Biochemist: The target is a DUF1932 domain-containing protein from Streptomyces goshikiensis: MLGTQAMASSILSDPGYLPSVAARAWRWAPEMKDIAETLRAAGLPADMAEAAVAVMSRWEGDKDQYDLELTDVLSHLRSQSD

The starting antibody Fv is: VH: QVQLVQSGAEVKKPGASVKVSCKASGYTFTSHGIVWVRQAPGQGLEWMGDLYVRRNEAFYSENFKGRVTMTRDTSTSTVYMELSSLRSEDTAVYYCARRLPFLELYDHWGQGTLVTVSS VL: DIQMTQSPSSLSASVGDRVTITCQASQDIHYELSWYQQKPGKAPKLLIYYADNLEDGVPSRFSGSGSGQDYTLTISSLQPEDFATYYCLQTLRLPATFGQGTKLEIK

The two are predicted to dock like this:
């Protein structure tokens, strides 16, 4: 309990955490797509799953790049079509 | 109850191939990944690769790239690991393990399959 | 690849002792570390995930801690059934990599 809270607090203050999430997103996107497809097939809302896929897809180019700056990975979330 | 039951021990000569099976039961087969881990006699654990079961796609450790293929058969709820061009240092116990989705945690393991490579 | 170095490689301890096993990663692994126990002739068993979360059914004498590159497994009061080899596993970067193992012998 105490150690988990201490680590959660450290993550929020760690500018390197979000870049590590971006570097790993390629590992999660296929399974999130599977969840979205299952929800749609069942007639259930898939909105949250689809949003997660969209975010993870914007980080495809960041695959295994653990040393990117926070500002770089955030800029990759900005829509290219905006 | 989740179970992973592996095929029996194999004795192979150098240069041959081996195909180890891992039959899953007690859960929805395509809802989880399957990883393969091996352990040479008296040695530690070595990660070999991760099969994304539903998509039948795998990520392989570079140490085995080109020699290992991981596949599955959804009709029998079975995954396979094939290792080719066997050498004596491939003598090991080969484990399959169930990987939680999104979490790289291996919560259930097969009993292991001993593969012996000798002349 | 991320290298995991466990310390010690082996140790002997008495029932009731507090035992500490450490893993050092070659780079920051952001709590993506788990601990496995393996008894002779058996498959590994998950003990701890995300550095400090105890898997269901694992005795409370086991605990994990750490951050960054340095992680620790502690057994607060060693029991005879804790004779085993312990492995850490980093899962931040694929390929996932195990430490070399720590063999714990009970005196």
């Amino acid at each position: 309990m105490l150690g988990t809270q201490a680590m959660a607090s450290s993550i929020l203050s760690d500018p390197g955490y979000l870049p590590s999430v971006a570097a790993r997103a390629w590992r999660w996107a296929p399974e999130m797509k599977d969840i979205a497809e299952t929800l749609r097939a069942a007639g259930l809302p898939a909105d949250m799953a689809e949003a997660a896929v969209a975010v993870m897809s914007r980080w495809e180019g960041d695959k295994d790049q653990y040393d990117l700056e926070l500002t770089d990975v955030l800029s990759h979330l900005r829509s290219q079509s905006d | 109850q989740v179970q992973l039951v592996q095929s029996g021990a194999e004795v192979k000569k150098p240069g041959a191939s081996v195909k180890v099976s891992c039959k899953a039961s007690g859960y929805t087969f395509t809802s989880h990944g399957i990883v393969w881990v091996r352990q040479a006699p008296g040695q530690g654990l070595e990660w070999m690769g991760d099969l994304y079961v539903r998509r039948n796609e795998a990520f392989y450790s570079e140490n085995f790239k080109g020699r290992v293929t991981m596949t599955r058969d959804t009709s029998t709820s079975t995954v396979y690991m094939e290792l080719s061009s066997l050498r004596s240092e491939d003598t090991a116990v080969y484990y399959c393990a169930r990987r939680l989705p999104f979490l790289e945690l291996y919560d259930h393991w097969g009993q292991g399959t001993l593969v012996t490579v000798s002349s | 690849d991320i290298q995991m170095t466990q310390s010690p490689s082996s140790l002997s301890a008495s029932v009731g002792d507090r035992v500490t096993i450490t893993c050092q990663a070659s780079q920051d692994i952001h709590y993506e570390l788990s601990w496995y126990q393996q008894k002779p002739g058996k498959a590994p068993k998950l003990l701890i995930y995300y550095a400090d979360n105890l898997e269901d059914g694992v005795p409370s004498r086991f605990s994990g801690s750490g951050s960054g590159q340095d992680y620790t497994l502690t057994i607060s009061s060693l029991q005879p059934e804790d004779f085993a080899t312990y492995y850490c596993l980093q899962t931040l970067r694929l390929p996932a990599t195990f430490g070399q193992g720590t063999k714990l012998e009970i005196k």

Structural biologist: All structures and binding outcomes here are computed predictions, not assay results.

Biochemist: I number each chain sequentially, marking antibody residues H: (heavy) or L: (light) and leaving target residues unprefixed. The first candidate changes H:Pro101 to Ala and L:Leu92 to Asp. The CDR-H3 proline grazes Glu31; the CDR-L3 leucine rests against Arg24 and Tyr66. Any binding penalty?

Structural biologist: None predicted, and no bonus either, so the start remains our baseline. L:Asp92 trades packing for a salt bridge to Arg24, while H:Ala101 sits against Glu31. Gains and losses may cancel.

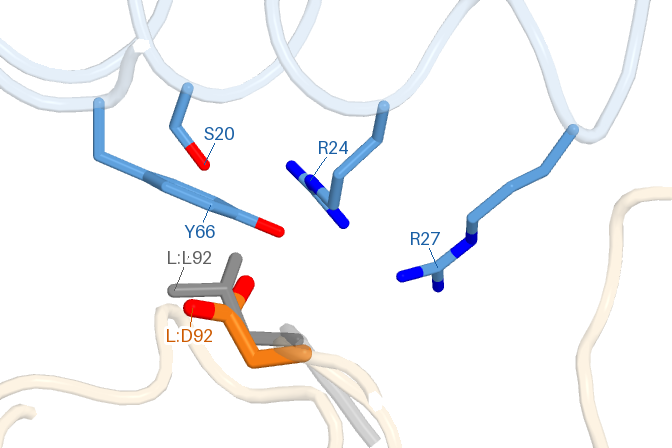
L:Leu92 to Asp near Arg24, Arg27 and Tyr66, with the old side chain gray, the new one orange and target residues blue. Here and below, any dashes link polar atoms that lie close in one sampled model; only those that persist from model to model count as bonds in the text.

Biochemist: Take H:Tyr52 to Arg and L:His30 to Ile. The CDR-H2 tyrosine touches Glu31 and hydrogen-bonds to Arg27's backbone; the CDR-L1 histidine meets Gly16 and Ser20. True or false: binding changes very little.

Structural biologist: False; predicted binding improves, and both enter the baseline. H:Arg52 bonds to Trp26's backbone and leans on Pro30, while L:Ile30 makes only glancing contacts. Positive charge may suit this acidic helix, though neither mutation is isolated.

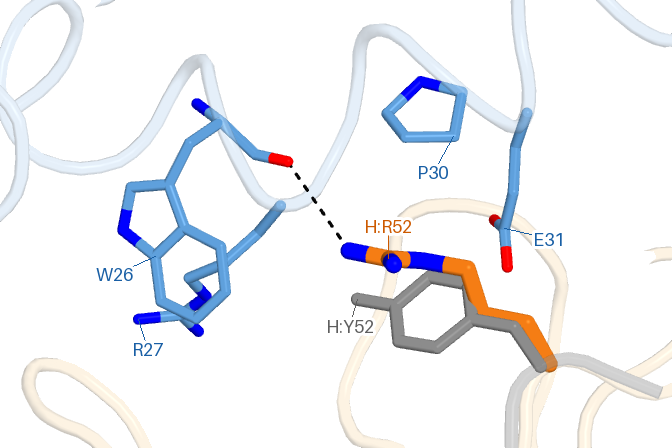
H:Tyr52 to Arg, with Trp26, Arg27, Pro30 and Glu31.

Biochemist: Next come H:Phe102 to Gly, L:Tyr31 to Phe and L:Leu54 to Gly. The CDR-H3 phenylalanine nestles against Trp28, Glu31, Met32 and Ile35. The tyrosine contacts Met7 and Ile11 and hydrogen-bonds to Ser10; the leucine brushes Met1. Better, worse or tie?

Structural biologist: Worse, as modelled. H:Gly102 keeps the backbone hydrogen bonds but loses the packing, and L:Phe31 lacks the hydroxyl for Ser10. Either loss could matter.

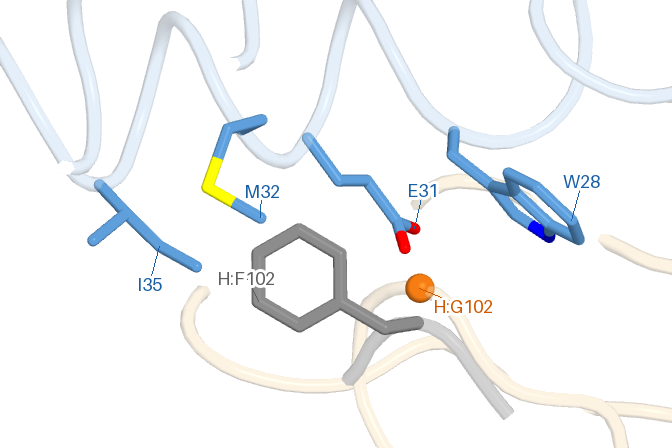
H:Phe102 to Gly, with Trp28, Glu31, Met32 and Ile35.

Biochemist: At that same patch, consider H:Phe102 to Trp, alongside L:Glu32 to Tyr and L:Arg93 to Leu. The glutamate pairs with Arg24, and the arginine lies against Tyr66. Keep or toss?

Structural biologist: Toss; predicted binding worsens greatly. No reliable pose emerges, so contacts cannot explain why.

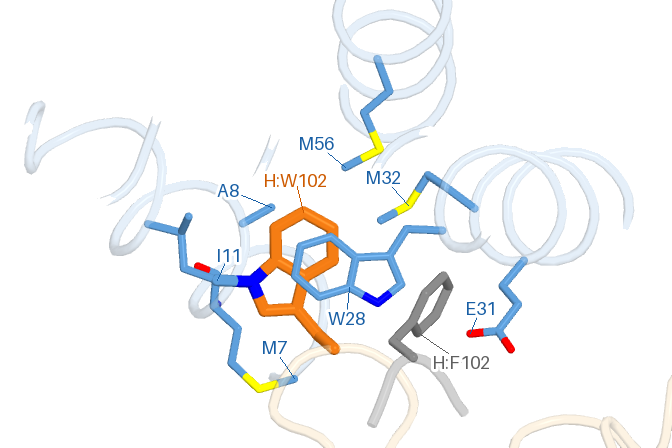
H:Phe102 to Trp, with target residues including Met7, Trp28 and Met32.

Biochemist: Now H:Ser31 to Gly and H:Arg54 to Tyr. The CDR-H1 serine has no stable contact; the CDR-H2 arginine forms salt bridges with Asp34 and Glu37 and hydrogen-bonds to Thr38. Any penalty?

Structural biologist: Yes, a predicted penalty. H:Tyr54 touches both acids and hydrogen-bonds to Glu37, but a neutral ring probably cannot replace the charge pairing.

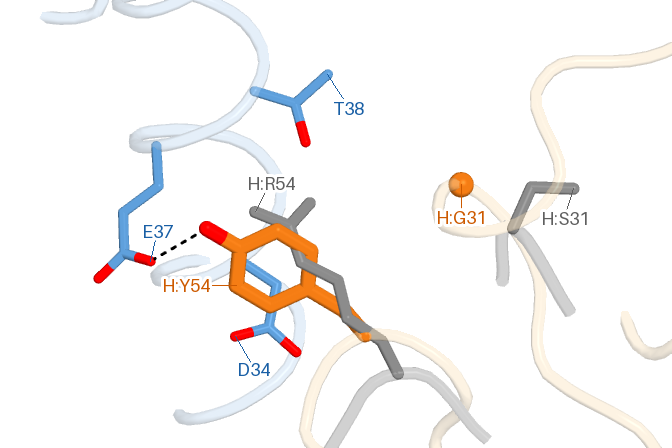
H:Arg54 to Tyr and H:Ser31 to Gly, with Asp34, Glu37 and Thr38.

Biochemist: H:Pro101 to Ser, beside Glu31, comes with L:Asp52 to Ser, where CDR-L2 touches Thr4. True or false: binding hardly moves.

Structural biologist: False; computed binding deteriorates. H:Ser101 hydrogen-bonds to Glu31, but the Thr4 contact disappears, as does H:Arg55's salt bridge to Glu37. Those losses may outweigh the gain.

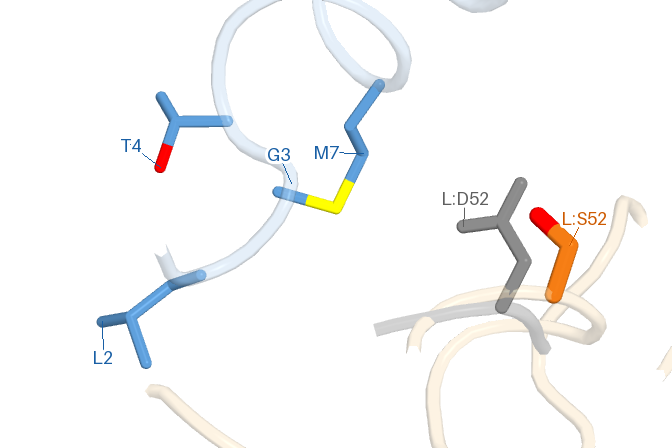
L:Asp52 to Ser, with Gly3, Thr4 and Met7.

Biochemist: How would you tag H:Arg52 to Asp with L:Leu92 to Gly: better, worse or tie? The arginine contacts Trp26 and Pro30, the leucine Arg24 and Tyr66.

Structural biologist: Worse in the prediction, and the pose shifts. H:Asp52 sits near Glu31, likely repelling it, while L:Gly92 bonds to Ser20 through its backbone but has no side chain to pack.

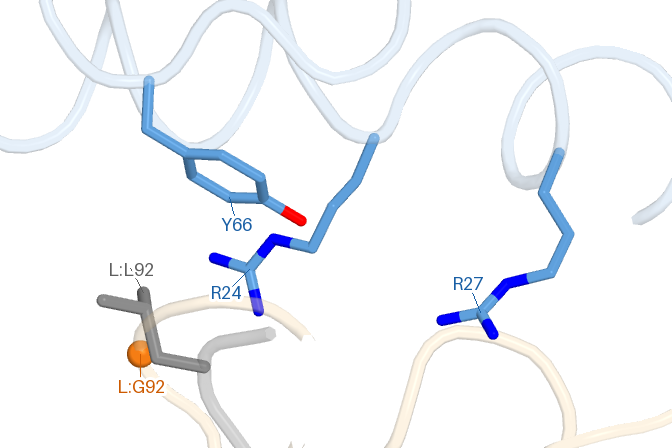
L:Leu92 to Gly, with Arg24, Arg27 and Tyr66.

Biochemist: Another candidate combines H:Arg55 to His, H:Phe102 to Gly and L:Tyr50 to Arg. The original arginine pairs with Asp34 and Glu37, the phenylalanine covers the Trp28 patch, and the tyrosine meets Met7. Keep or toss?

Structural biologist: Toss; binding is expected to weaken. H:His55 hydrogen-bonds to Asp34 without either salt bridge, H:Gly102 loses the packing, and L:Arg50 only skims Met7. All three could contribute.

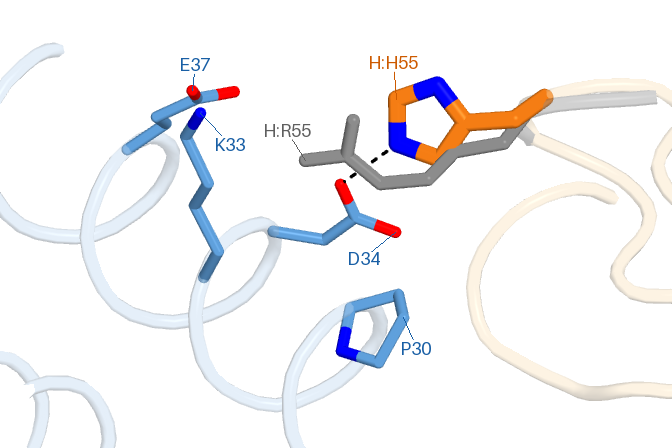
H:Arg55 to His, with Pro30, Lys33, Asp34 and Glu37.

Biochemist: Any penalty from H:Pro101 to Asp and L:Leu54 to Tyr? The old residues lightly touch Glu31 and Met1, respectively.

Structural biologist: Yes, modelled binding suffers. H:Asp101 puts negative charge beside Glu31, H:Arg54 loses its bridge to Glu37, and L:Tyr54 finds no lasting contact. Repulsion is a plausible cause.

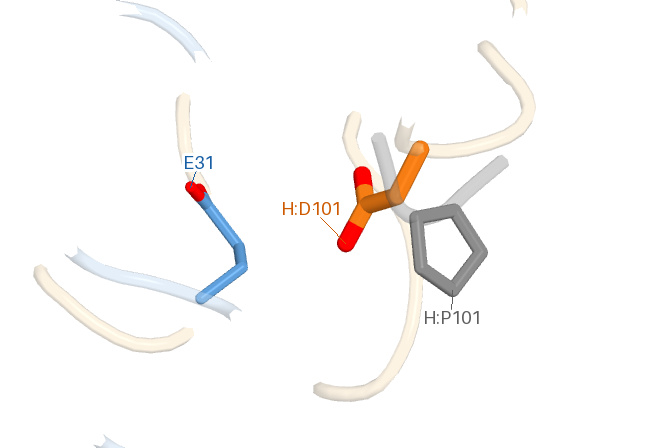
H:Pro101 to Asp, with Glu31.

Biochemist: Consider L:Tyr31 to Val, L:Asp52 to Phe and L:Asn53 to Ile. The tyrosine contacts Met7, Ser10 and Ile11, the aspartate meets Thr4, and the asparagine grazes Thr4 and Met7. True or false: binding changes little.

Structural biologist: True, by prediction, so the baseline stands. L:Val31 retains Ile11, while L:Phe52 and L:Ile53 settle against Met7, perhaps offsetting the lost contacts.

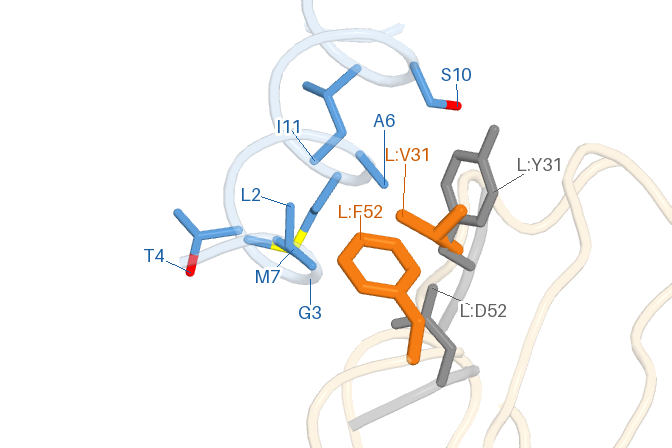
L:Tyr31 to Val and L:Asp52 to Phe, with Thr4, Met7, Ser10 and Ile11.

Biochemist: H:Phe102 to Leu, on the Trp28 patch, accompanies L:Leu94 to Phe, where CDR-L3 meets Trp26 and Arg27. Better, worse or tie?

Structural biologist: Better predicted binding; both join the baseline. Each new residue keeps its predecessor's partners, so contacts alone don't explain the gain. One or both may fit more snugly.

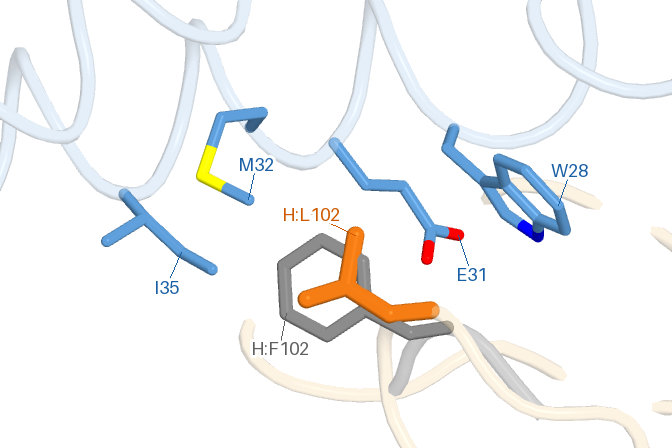
H:Phe102 to Leu, with Trp28, Glu31, Met32 and Ile35.

Biochemist: Now H:Arg54 to Tyr, H:Leu100 to Val and H:Leu102 to Phe. The arginine bridges Asp34 and Glu37, H:Leu100 has no steady partner, and H:Leu102 covers the Trp28 patch. Keep or toss?

Structural biologist: Toss; computed binding worsens. H:Tyr54 exchanges the salt bridges for a hydrogen bond to Glu37, a likely cost. H:Phe102 still packs but loses the backbone bonds, and H:Val100 stays unengaged.

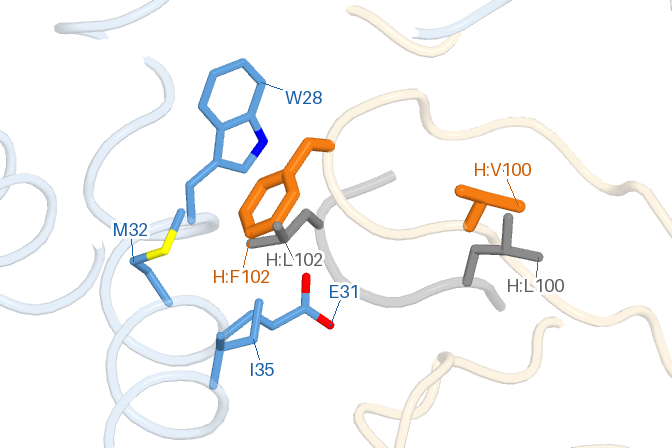
H:Leu102 to Phe and H:Leu100 to Val, with Trp28, Glu31, Met32 and Ile35.

Biochemist: What about H:Arg52 to Gln, H:Arg55 to Phe and H:Arg99 to Ser? The first arginine contacts Trp26 and Pro30; the others pair with Asp34 and Glu31, respectively. Any penalty?

Structural biologist: Yes, a large predicted one. The pose shifts, with H:Gln52 and H:Phe55 against Trp26 and Arg27, and H:Ser99 disengaged. Removing three positive charges probably undermines attraction to the acidic helix.

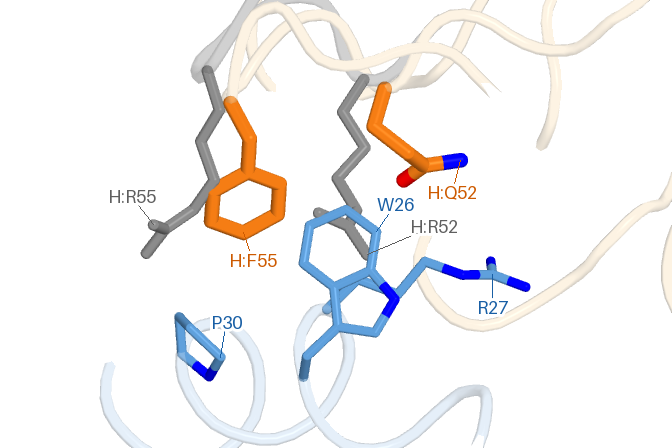
H:Arg55 to Phe and H:Arg52 to Gln near Trp26, Arg27 and Pro30, with the old binder overlaid on the new pose.

Biochemist: Take just H:Arg54 to Tyr and H:Leu102 to Phe, facing the two acids and the Trp28 patch as before. True or false: binding stays close to baseline.

Structural biologist: False; predicted binding deteriorates. H:Phe102 retains packing and backbone bonds this time, which points toward the salt bridges missing at H:Tyr54, although the ring's fit could also matter.

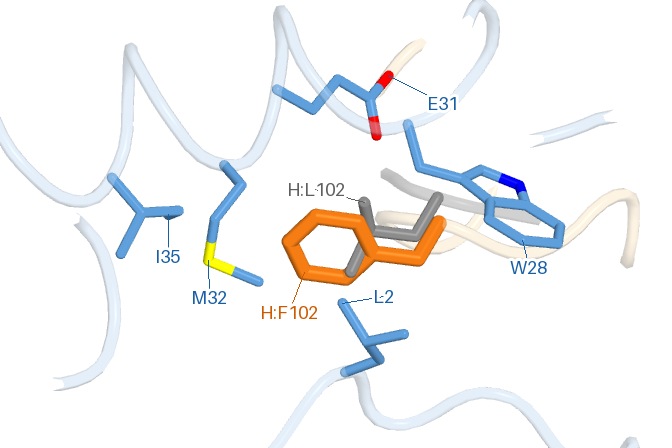
H:Leu102 to Phe, with Trp28, Glu31, Met32 and Ile35.

Biochemist: Tag H:Phe59 to Ile, H:Pro101 to Arg and L:Leu92 to Phe. The CDR-H2 phenylalanine rests on Trp26, the proline grazes Glu31, and the leucine meets Arg24 and Tyr66. Better, worse or tie?

Structural biologist: Better, as modelled, and all three are kept. H:Ile59 holds Trp26, H:Arg101 lies along Glu31 and Ile35, and L:Phe92 extends its packing to Ser20. Broader contact and added positive charge may both help.

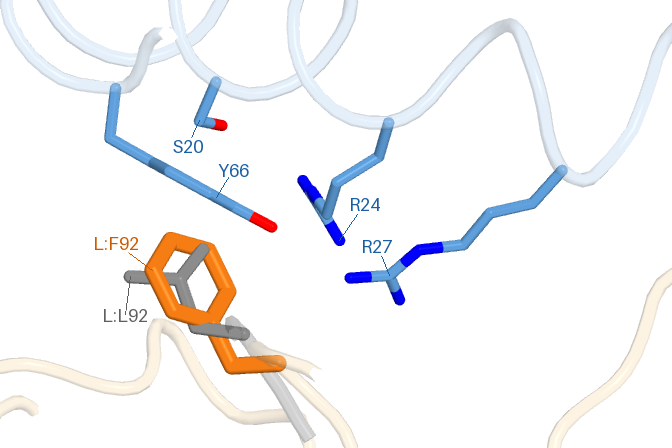
L:Leu92 to Phe, with Ser20, Arg24, Arg27 and Tyr66.

Biochemist: Which design is best overall?

Structural biologist: That one, carrying H:Arg52, H:Ile59, H:Arg101, H:Leu102, L:Ile30, L:Phe92 and L:Phe94. It is predicted to bind far better than the start, with moderate confidence in the interface: VH: QVQLVQSGAEVKKPGASVKVSCKASGYTFTSHGIVWVRQAPGQGLEWMGDLRVRRNEAIYSENFKGRVTMTRDTSTSTVYMELSSLRSEDTAVYYCARRLRLLELYDHWGQGTLVTVSS VL: DIQMTQSPSSLSASVGDRVTITCQASQDIIYELSWYQQKPGKAPKLLIYYADNLEDGVPSRFSGSGSGQDYTLTISSLQPEDFATYYCLQTFRFPATFGQGTKLEIK

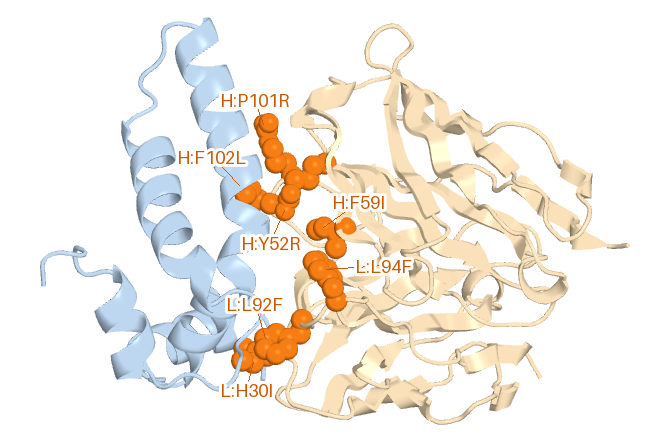
The final complex, with the target pale blue, the binder pale orange and side chains differing from the start as orange spheres.

Biochemist: So what does this target want?

Structural biologist: The predictions favor positive charge along the helix bearing Glu31, Asp34 and Glu37. H:Arg54, H:Arg55 and H:Arg99 supply salt bridges, with H:Arg52 and H:Arg101 alongside. They also favor hydrophobic packing: H:Leu102 against Trp28, Met32 and Ile35, H:Ile59 and L:Phe94 against Trp26, and L:Phe92 against Tyr66 and Arg24, whose charge L:Glu32 complements.

Because mutations come in groups, individual preferences remain inferences. Still, the predictions argue against removing those arginines, placing aspartate near Glu31, or shrinking H:102 or L:92 to glycine.